MoaD/ThiS family protein (Actinomycetota): nanobody interface variants

Target: MoaD/ThiS family protein, from Actinomycetota (possibly one domain of it)
Target sequence: MPVVILRAPLKDLAGGNRELRLGGADVRAVIRSLESSWPKTIGWILDDQGRVRQHVNVFLNGERVREDAKVGADDTIHVLASITGGA
Starting nanobody, numbered sequentially like the target: EVQLVESGGGLVQPGGSLRLSCVGSGRNFNDYVVGWYRQAPGQEPEFLARIVGTSRTYYADSVKGRFTISRDLAKSTVYLQMDYLKPEDTAVYYCNADKPWTDDEAWGQGTQVTVSS

Structure prediction before any mutation:
Amino acid sequence: MPVVILRAPLKDLAGGNRELRLGGADVRAVIRSLESSWPKTIGWILDDQGRVRQHVNVFLNGERVREDAKVGADDTIHVLASITGGA
Amino acid sequence: EVQLVESGGGLVQPGGSLRLSCVGSGRNFNDYVVGWYRQAPGQEPEFLARIVGTSRTYYADSVKGRFTISRDLAKSTVYLQMDYLKPEDTAVYYCNADKPWTDDEAWGQGTQVTVSS
Repeated sequence: MPVVILRAPLKDLAGGNRELRLGGADVRAVIRSLESSWPKTIGWILDDQGRVRQHVNVFLNGERVREDAKVGADDTIHVLASITGGA
Repeated sequence: EVQLVESGGGLVQPGGSLRLSCVGSGRNFNDYVVGWYRQAPGQEPEFLARIVGTSRTYYADSVKGRFTISRDLAKSTVYLQMDYLKPEDTAVYYCNADKPWTDDEAWGQGTQVTVSS
């Protein structure tokens, strides 16, 4: 299973776990696995259309990707906020 | 800040239905992700359902198929429709709202649901 790396505040919503092994064939599916295990994370990464939210970045093995990027069993996913300012 | 008020609880017979309402006040309530939880005496709080926007919903397995979360943006209200109620559903029901990537979180005061003959 791919590993998902979280920081605060997402880490805190996910039981304090910095690293999680979560199933899924693409980024969206891995994030939905996270949401199933920790429902307080629902809405923080994906919007109501299942797309990565504005100002949230997902990195797959260091490369910024979208929610439909394919994910392999040895892949590493980072989820980070892009704190670029409001509106 | 956002304030939440639940209503619609009460006494209902097994097999009955209730619709809970969570009315949000404050600017930008429609930007919040809203969920429902319940707690029976002597038990841990239980997640029930959560809605993002008006269309993306998630349900705990224990209530899937019986409970429906929905949202009316014009009324700043989130609903929990509860069908086929059982005595095990007896609890205080709370709505919760949070704005992702902020410290903004609010809980309602709770509304009692009692399922008994």

All structures and effects described here were computed, the effects from modelled interfaces, and nothing was measured by experiment.

1. The first variant combined Y58F in CDR2 with P100A in CDR3, and predicted binding was weaker than for the starting design, which stayed the running best. Binder Y58 had packed on target S36 and I42, and binder P100 on target G43, W44 and R53. Neither replacement was placed confidently. Both mutations trim the side chain, one losing a hydroxyl and the other a ring, but the pair cannot show which mattered more.

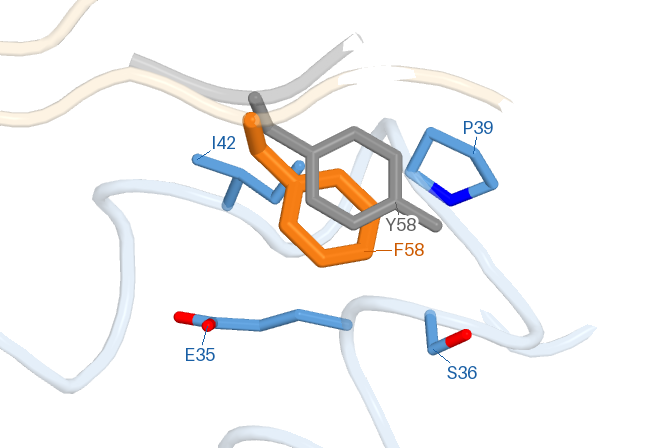
Close-up of Y58F, with the old side chain in gray, the new one in orange and target residues E35, S36, P39 and I42 in blue. These views use one predicted model apiece and draw its polar contacts as dashes; the discussion ignores those that don't recur across predictions.

2. G53D put an acidic side chain into CDR2, and it was predicted to impair binding severely. The running best was unchanged. Binder G53 had made only slight contact with target D48, and the model gave no reliable position for the aspartate. A likely reason is charge: the new acid would sit near target D47 and D48, which are acidic too.

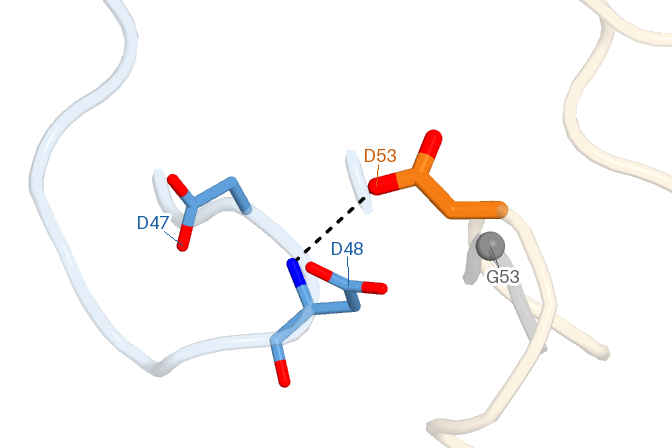
Close-up of G53D, with target residues D47 and D48.

3. D98I, in CDR3, replaced an acid with a greasy side chain, and the modelled interface deteriorated. The starting design was kept. Binder D98 had hydrogen-bonded to target W44, whereas the isoleucine had no dependable pose. Its side chain cannot form a hydrogen bond, which may account for the loss.

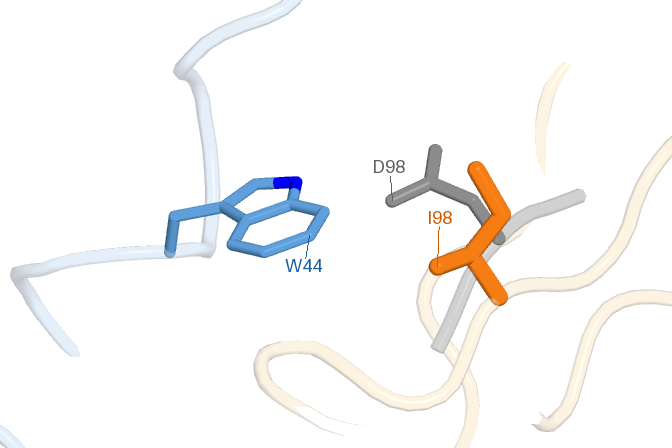
Close-up of D98I, with target residue W44.

4. R50P/R56K/D98F changed two CDR2 positions and one in CDR3. Predicted binding was improved, and this variant became the running best. Binder R50 had hydrogen-bonded to the backbone of target P39, K40 and I42; P50 only packed on I42. R56 had a salt bridge with target E35 but also lay close to the like-charged R32, while K56 held no steady contact. F98 packed on target W44 in place of the old hydrogen bond. The whole pose shifted, bringing binder F47 onto K40, S55 onto D48 and Y58 onto P39, while V52 lost I42. The gain belongs to the set, since no single mutation was isolated.

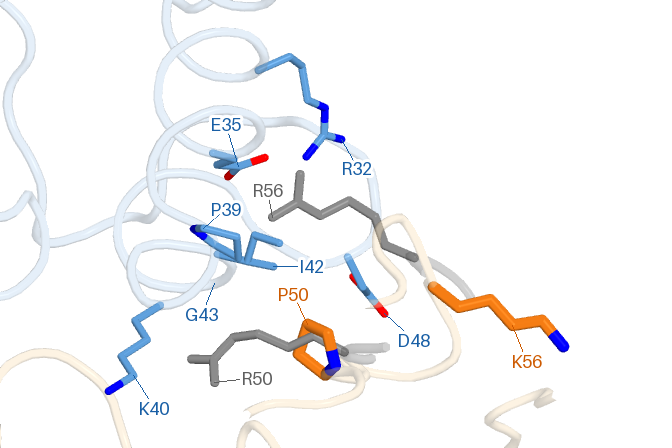
Close-up of R50P and R56K, with target residues R32, E35, P39, K40, I42, G43 and D48.

5. P50R restored the arginine of the starting design to CDR2, this time alone. It was predicted to destabilize the complex strongly, so P50 stayed. The proline had packed on target I42, but the arginine could not be placed with confidence. The contacts do not explain the size of the drop, particularly as R50 had been well anchored in the starting pose.

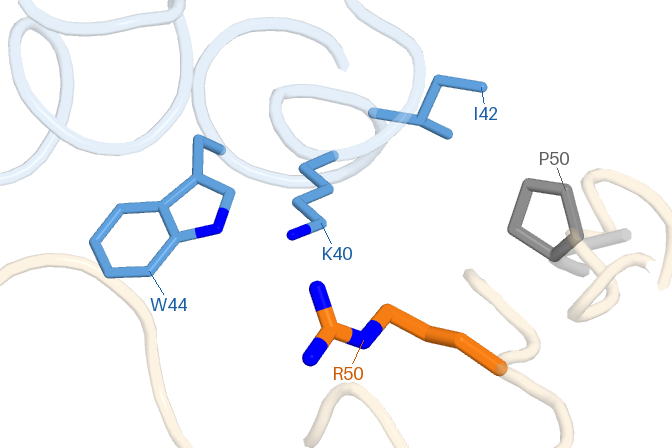
Close-up of P50R, with target residues K40, I42 and W44.

6. P50R/S55L brought back the same arginine together with a leucine further along CDR2. This time the modelled interface improved, and the variant became the running best. Binder R50 hydrogen-bonded to the backbone of target K40 and I42 and packed on both. L55 packed on target D48, as S55 had. The backbone of binder T54 gained a hydrogen bond to D48, and K56 now packed there too. Since P50R alone had fared badly, the arginine seems to depend on its surroundings; S55L was not tested by itself.

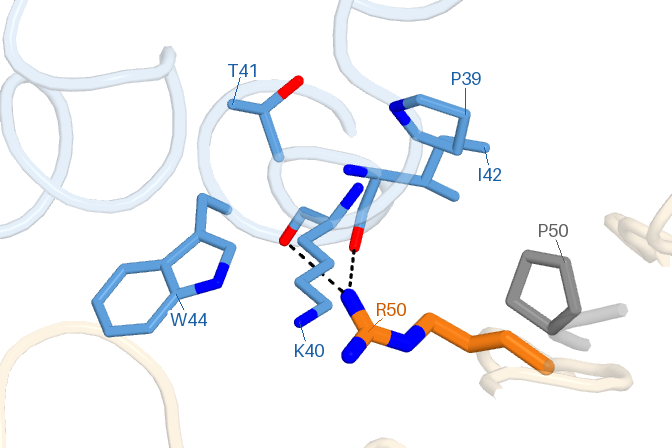
Close-up of P50R alongside S55L, with target residues P39, K40, T41, I42 and W44.

7. V52L lengthened a small hydrophobic side chain in CDR2, and predicted binding was much weaker. V52 was retained. It had packed on target G43, D47 and D48, while the leucine had no trustworthy placement. Both residues are nonpolar, so the extra bulk is the likelier problem.

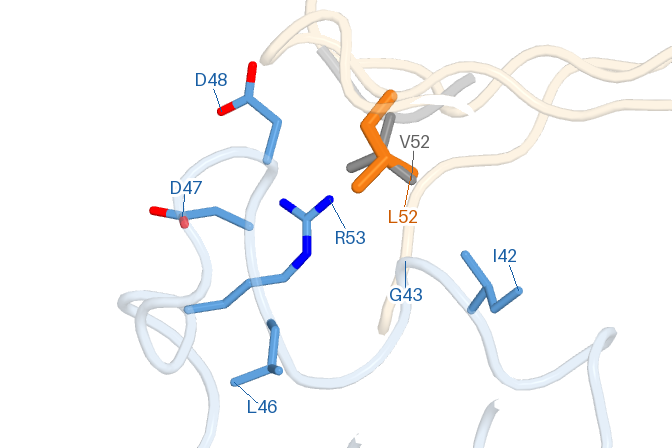
Close-up of V52L, laid onto the earlier design's pose, with target residues I42, G43, L46, D47, D48 and R53.

8. R50K/L55S altered two CDR2 positions, and predicted binding was reduced. The running best kept R50 and L55. Binder K50 still hydrogen-bonded to the backbone of target K40 and I42, and added P39, but no longer packed on K40. S55 lost its steady contact with target D48. Y58 gained a hydrogen bond to R32, while F47 lost K40, V52 lost D47 and the T54 backbone lost its bond to D48. The smaller, polar serine offers less to pack, though the two mutations cannot be separated.

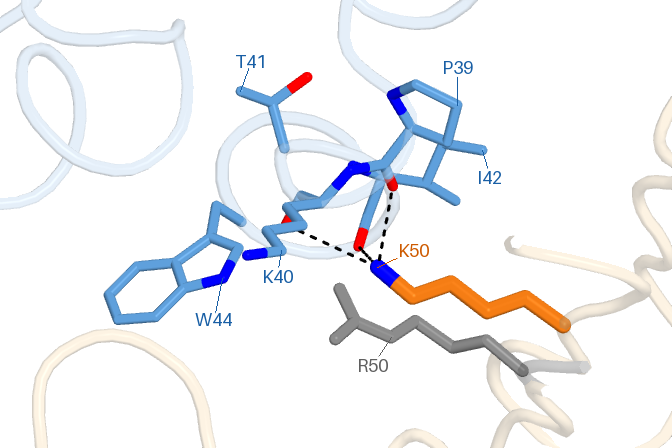
Close-up of R50K, with target residues P39, K40, T41, I42 and W44.

9. Y58K exchanged an aromatic ring in CDR2 for a charged chain, and it was predicted to weaken binding greatly. Y58 remained. The tyrosine had packed on target P39 and I42, both nonpolar, and the lysine had no confident position. Losing the aromatic surface probably cost that packing.

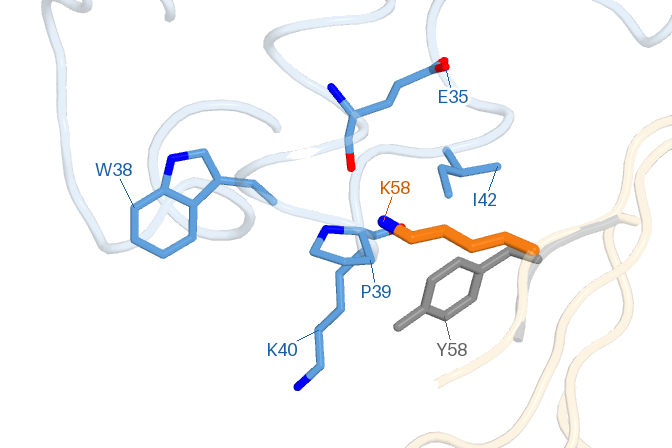
Close-up of Y58K, laid onto the earlier design's pose, with target residues E35, W38, P39, K40 and I42.

10. L55Y placed a larger, aromatic side chain at the CDR2 position facing target D48. The complex was predicted to be strongly destabilized, and the leucine was kept. L55 had packed on D48; the tyrosine's pose was too uncertain to read contacts from. Its bulk may not fit here.

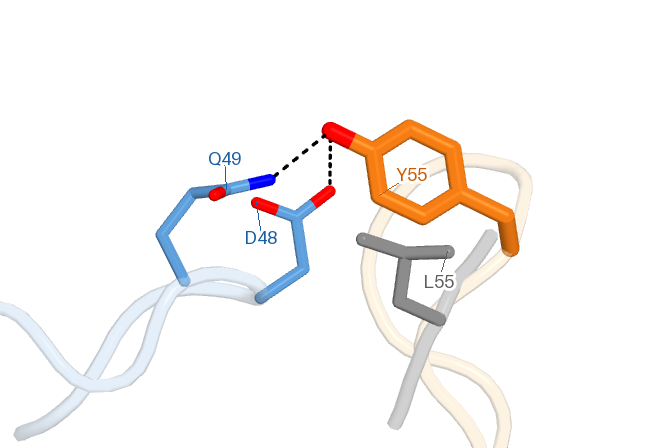
Close-up of L55Y, with target residues D48 and Q49.

11. L55F tried an aromatic ring without the hydroxyl at the same place, and the modelled interface again deteriorated sharply. L55 was carried forward. The phenylalanine, like the tyrosine, had no clear placement against target D48. As it is nonpolar like leucine, the size or shape of the ring is a plausible cause.

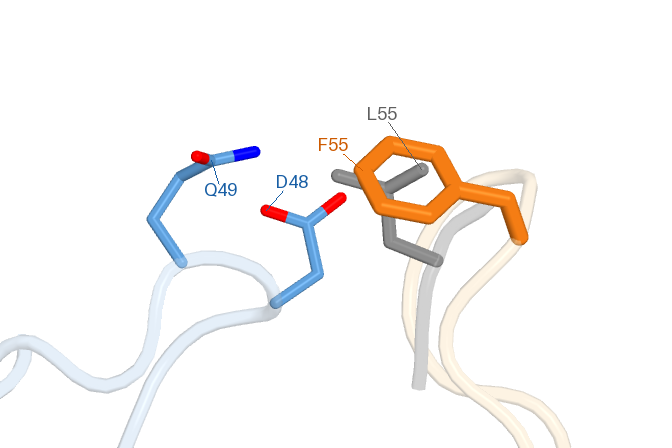
Close-up of L55F, with target residues D48 and Q49.

12. L55K/Y58F/F98Y combined two CDR2 mutations with one in CDR3, and predicted binding was far weaker. None was adopted. The running best had L55 on target D48, Y58 on P39 and I42, and F98 on W44; no replacement was modelled with confidence. A lysine near an acid looks reasonable on charge alone, but this combination gives no way to judge it separately.

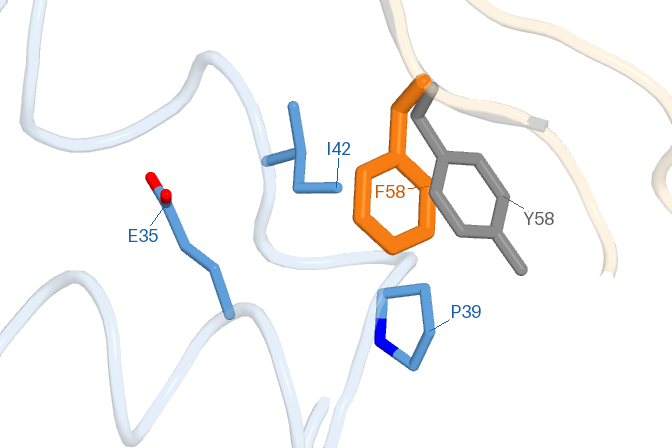
Close-up of Y58F, laid onto the earlier design's pose, with target residues E35, P39 and I42.

13. F98M put a flexible nonpolar side chain into CDR3, and it was predicted to impair binding badly. F98 was kept. It had packed on target W44, while the methionine lacked a dependable pose. Methionine has no aromatic ring to set against the tryptophan, which may be why it fell short.

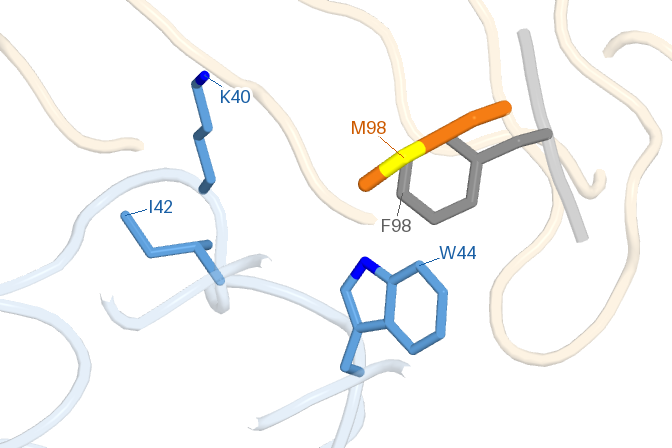
Close-up of F98M, with target residues K40, I42 and W44.

14. R50W replaced the CDR2 arginine with a bulky aromatic residue, and predicted binding dropped steeply. The running best held on to R50, which hydrogen-bonded to the backbone of target K40 and I42 and packed on both. The tryptophan could not be placed reliably. It is neither charged nor flexible like arginine, and so is probably a poor substitute.

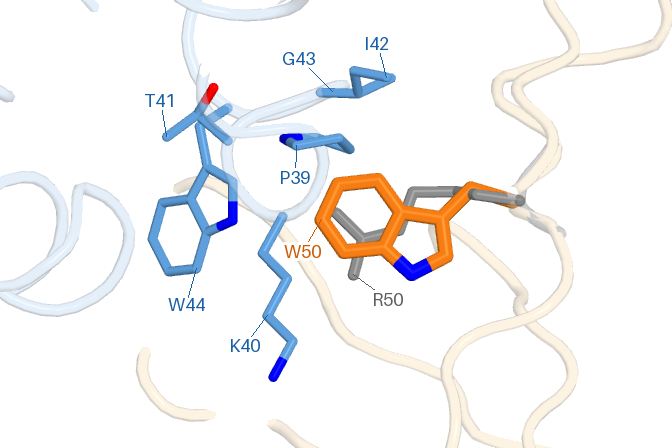
Close-up of R50W, laid onto the earlier design's pose, with target residues P39, K40, T41, I42, G43 and W44.

15. K56Y introduced an aromatic residue near the end of CDR2, and it was predicted to stabilize the complex, becoming the running best. Binder K56 had packed only on target D48. Y56 kept that contact and added R32 and I42. The broad ring probably offers more surface for packing, and it brings no positive charge near R32.

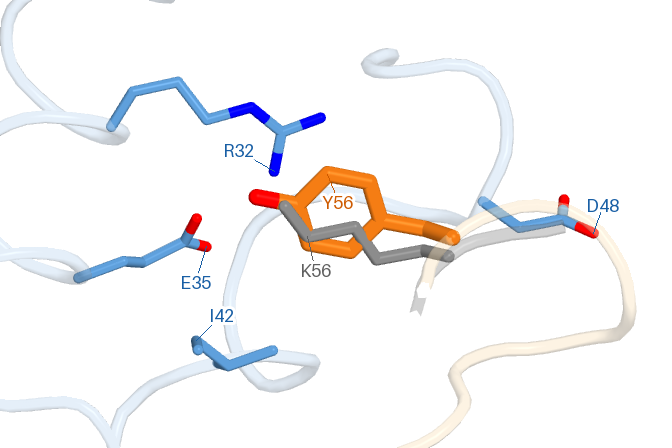
Close-up of K56Y, with target residues R32, E35, I42 and D48.

16. L55H set a polar ring in the CDR2 position beside target D48, and predicted binding was weaker. L55 stayed. On paper the histidine did well: it packed on D48, hydrogen-bonded to that residue's backbone and added a hydrogen bond to target Q49. The leucine had packed on D48, with a hydrogen bond from its own backbone. These contacts do not explain the loss.

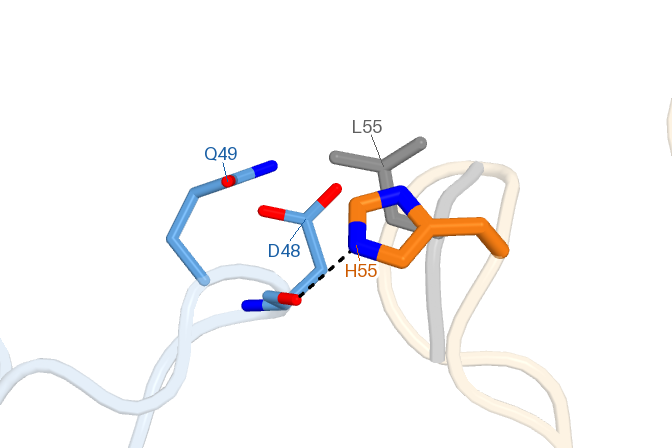
Close-up of L55H, with target residues D48 and Q49.

17. F98D returned the CDR3 position to the acid of the starting design. Predicted binding was stronger, and the variant became the running best. Binder D98 hydrogen-bonded to target W44, where F98 had packed. Elsewhere, V33 packed on G43, R50 added a hydrogen bond to the backbone of P39, and Y58 gained one to S36. F47 lost K40, V52 lost D47 and the L55 backbone lost its bond to D48. The polar contacts gained may outweigh the packing given up.

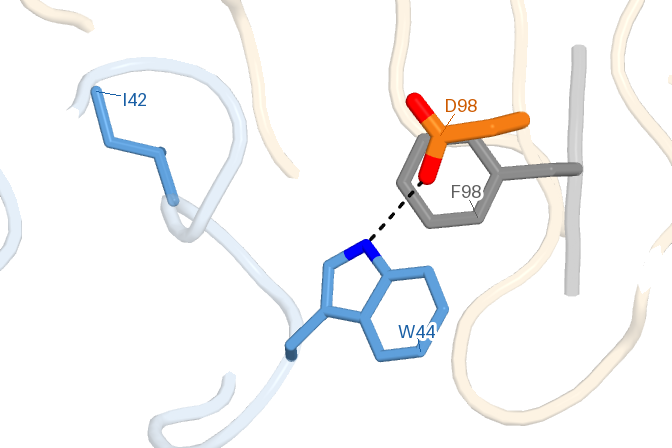
Close-up of F98D, with target residues I42 and W44.

18. Y58E swapped the CDR2 tyrosine for an acid, and the modelled interface became much worse. Y58 was kept. It had hydrogen-bonded to target S36 and packed on S36 and I42, whereas the glutamate had no confident pose. A charged side chain without a ring is probably ill suited to packing on I42.

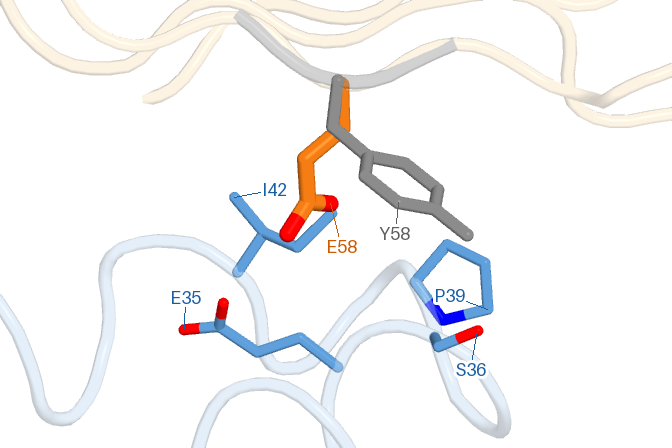
Close-up of Y58E, laid onto the earlier design's pose, with target residues E35, S36, P39 and I42.

The overall best was the F98D variant, which differs from the starting design by S55L/R56Y and is predicted to bind far more strongly.
Final sequence: EVQLVESGGGLVQPGGSLRLSCVGSGRNFNDYVVGWYRQAPGQEPEFLARIVGTLYTYYADSVKGRFTISRDLAKSTVYLQMDYLKPEDTAVYYCNADKPWTDDEAWGQGTQVTVSS

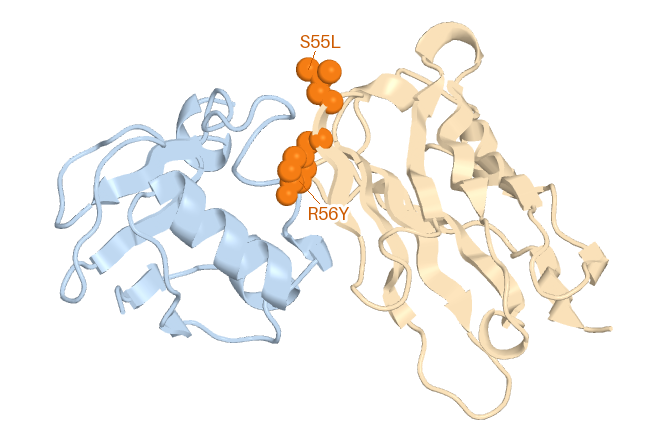
The whole final complex, with the target in pale blue, the binder in pale orange and the side chains that differ from the start as orange spheres.

What this target wants from a binder

The predictions favor a CDR2 that combines one long basic residue with well-fitted packing. Arginine at 50 suits the backbone of target P39, K40 and I42, but it depended on its neighbors: it failed alone beside S55 and succeeded alongside L55. Position 52 wants a small nonpolar side chain such as valine, and position 53 is best left as glycine, away from added negative charge near D47 and D48. At 55, leucine is favored over the larger aromatics and histidine; serine and lysine were tested there only in combinations. At 56, tyrosine beat lysine by reaching R32, I42 and D48, though it was never compared directly with the original arginine. Tyrosine at 58 should stay, since lysine and glutamate were both predicted to be much worse, and phenylalanine did poorly in combinations.

In CDR3, aspartate at 98 is favored for its hydrogen bond to W44. Phenylalanine there was workable in an earlier context, but isoleucine and methionine were not. P100 and W101 pack around W44 in the final model; W101 was never varied, and P100 only together with Y58, so their importance is inferred from contacts alone.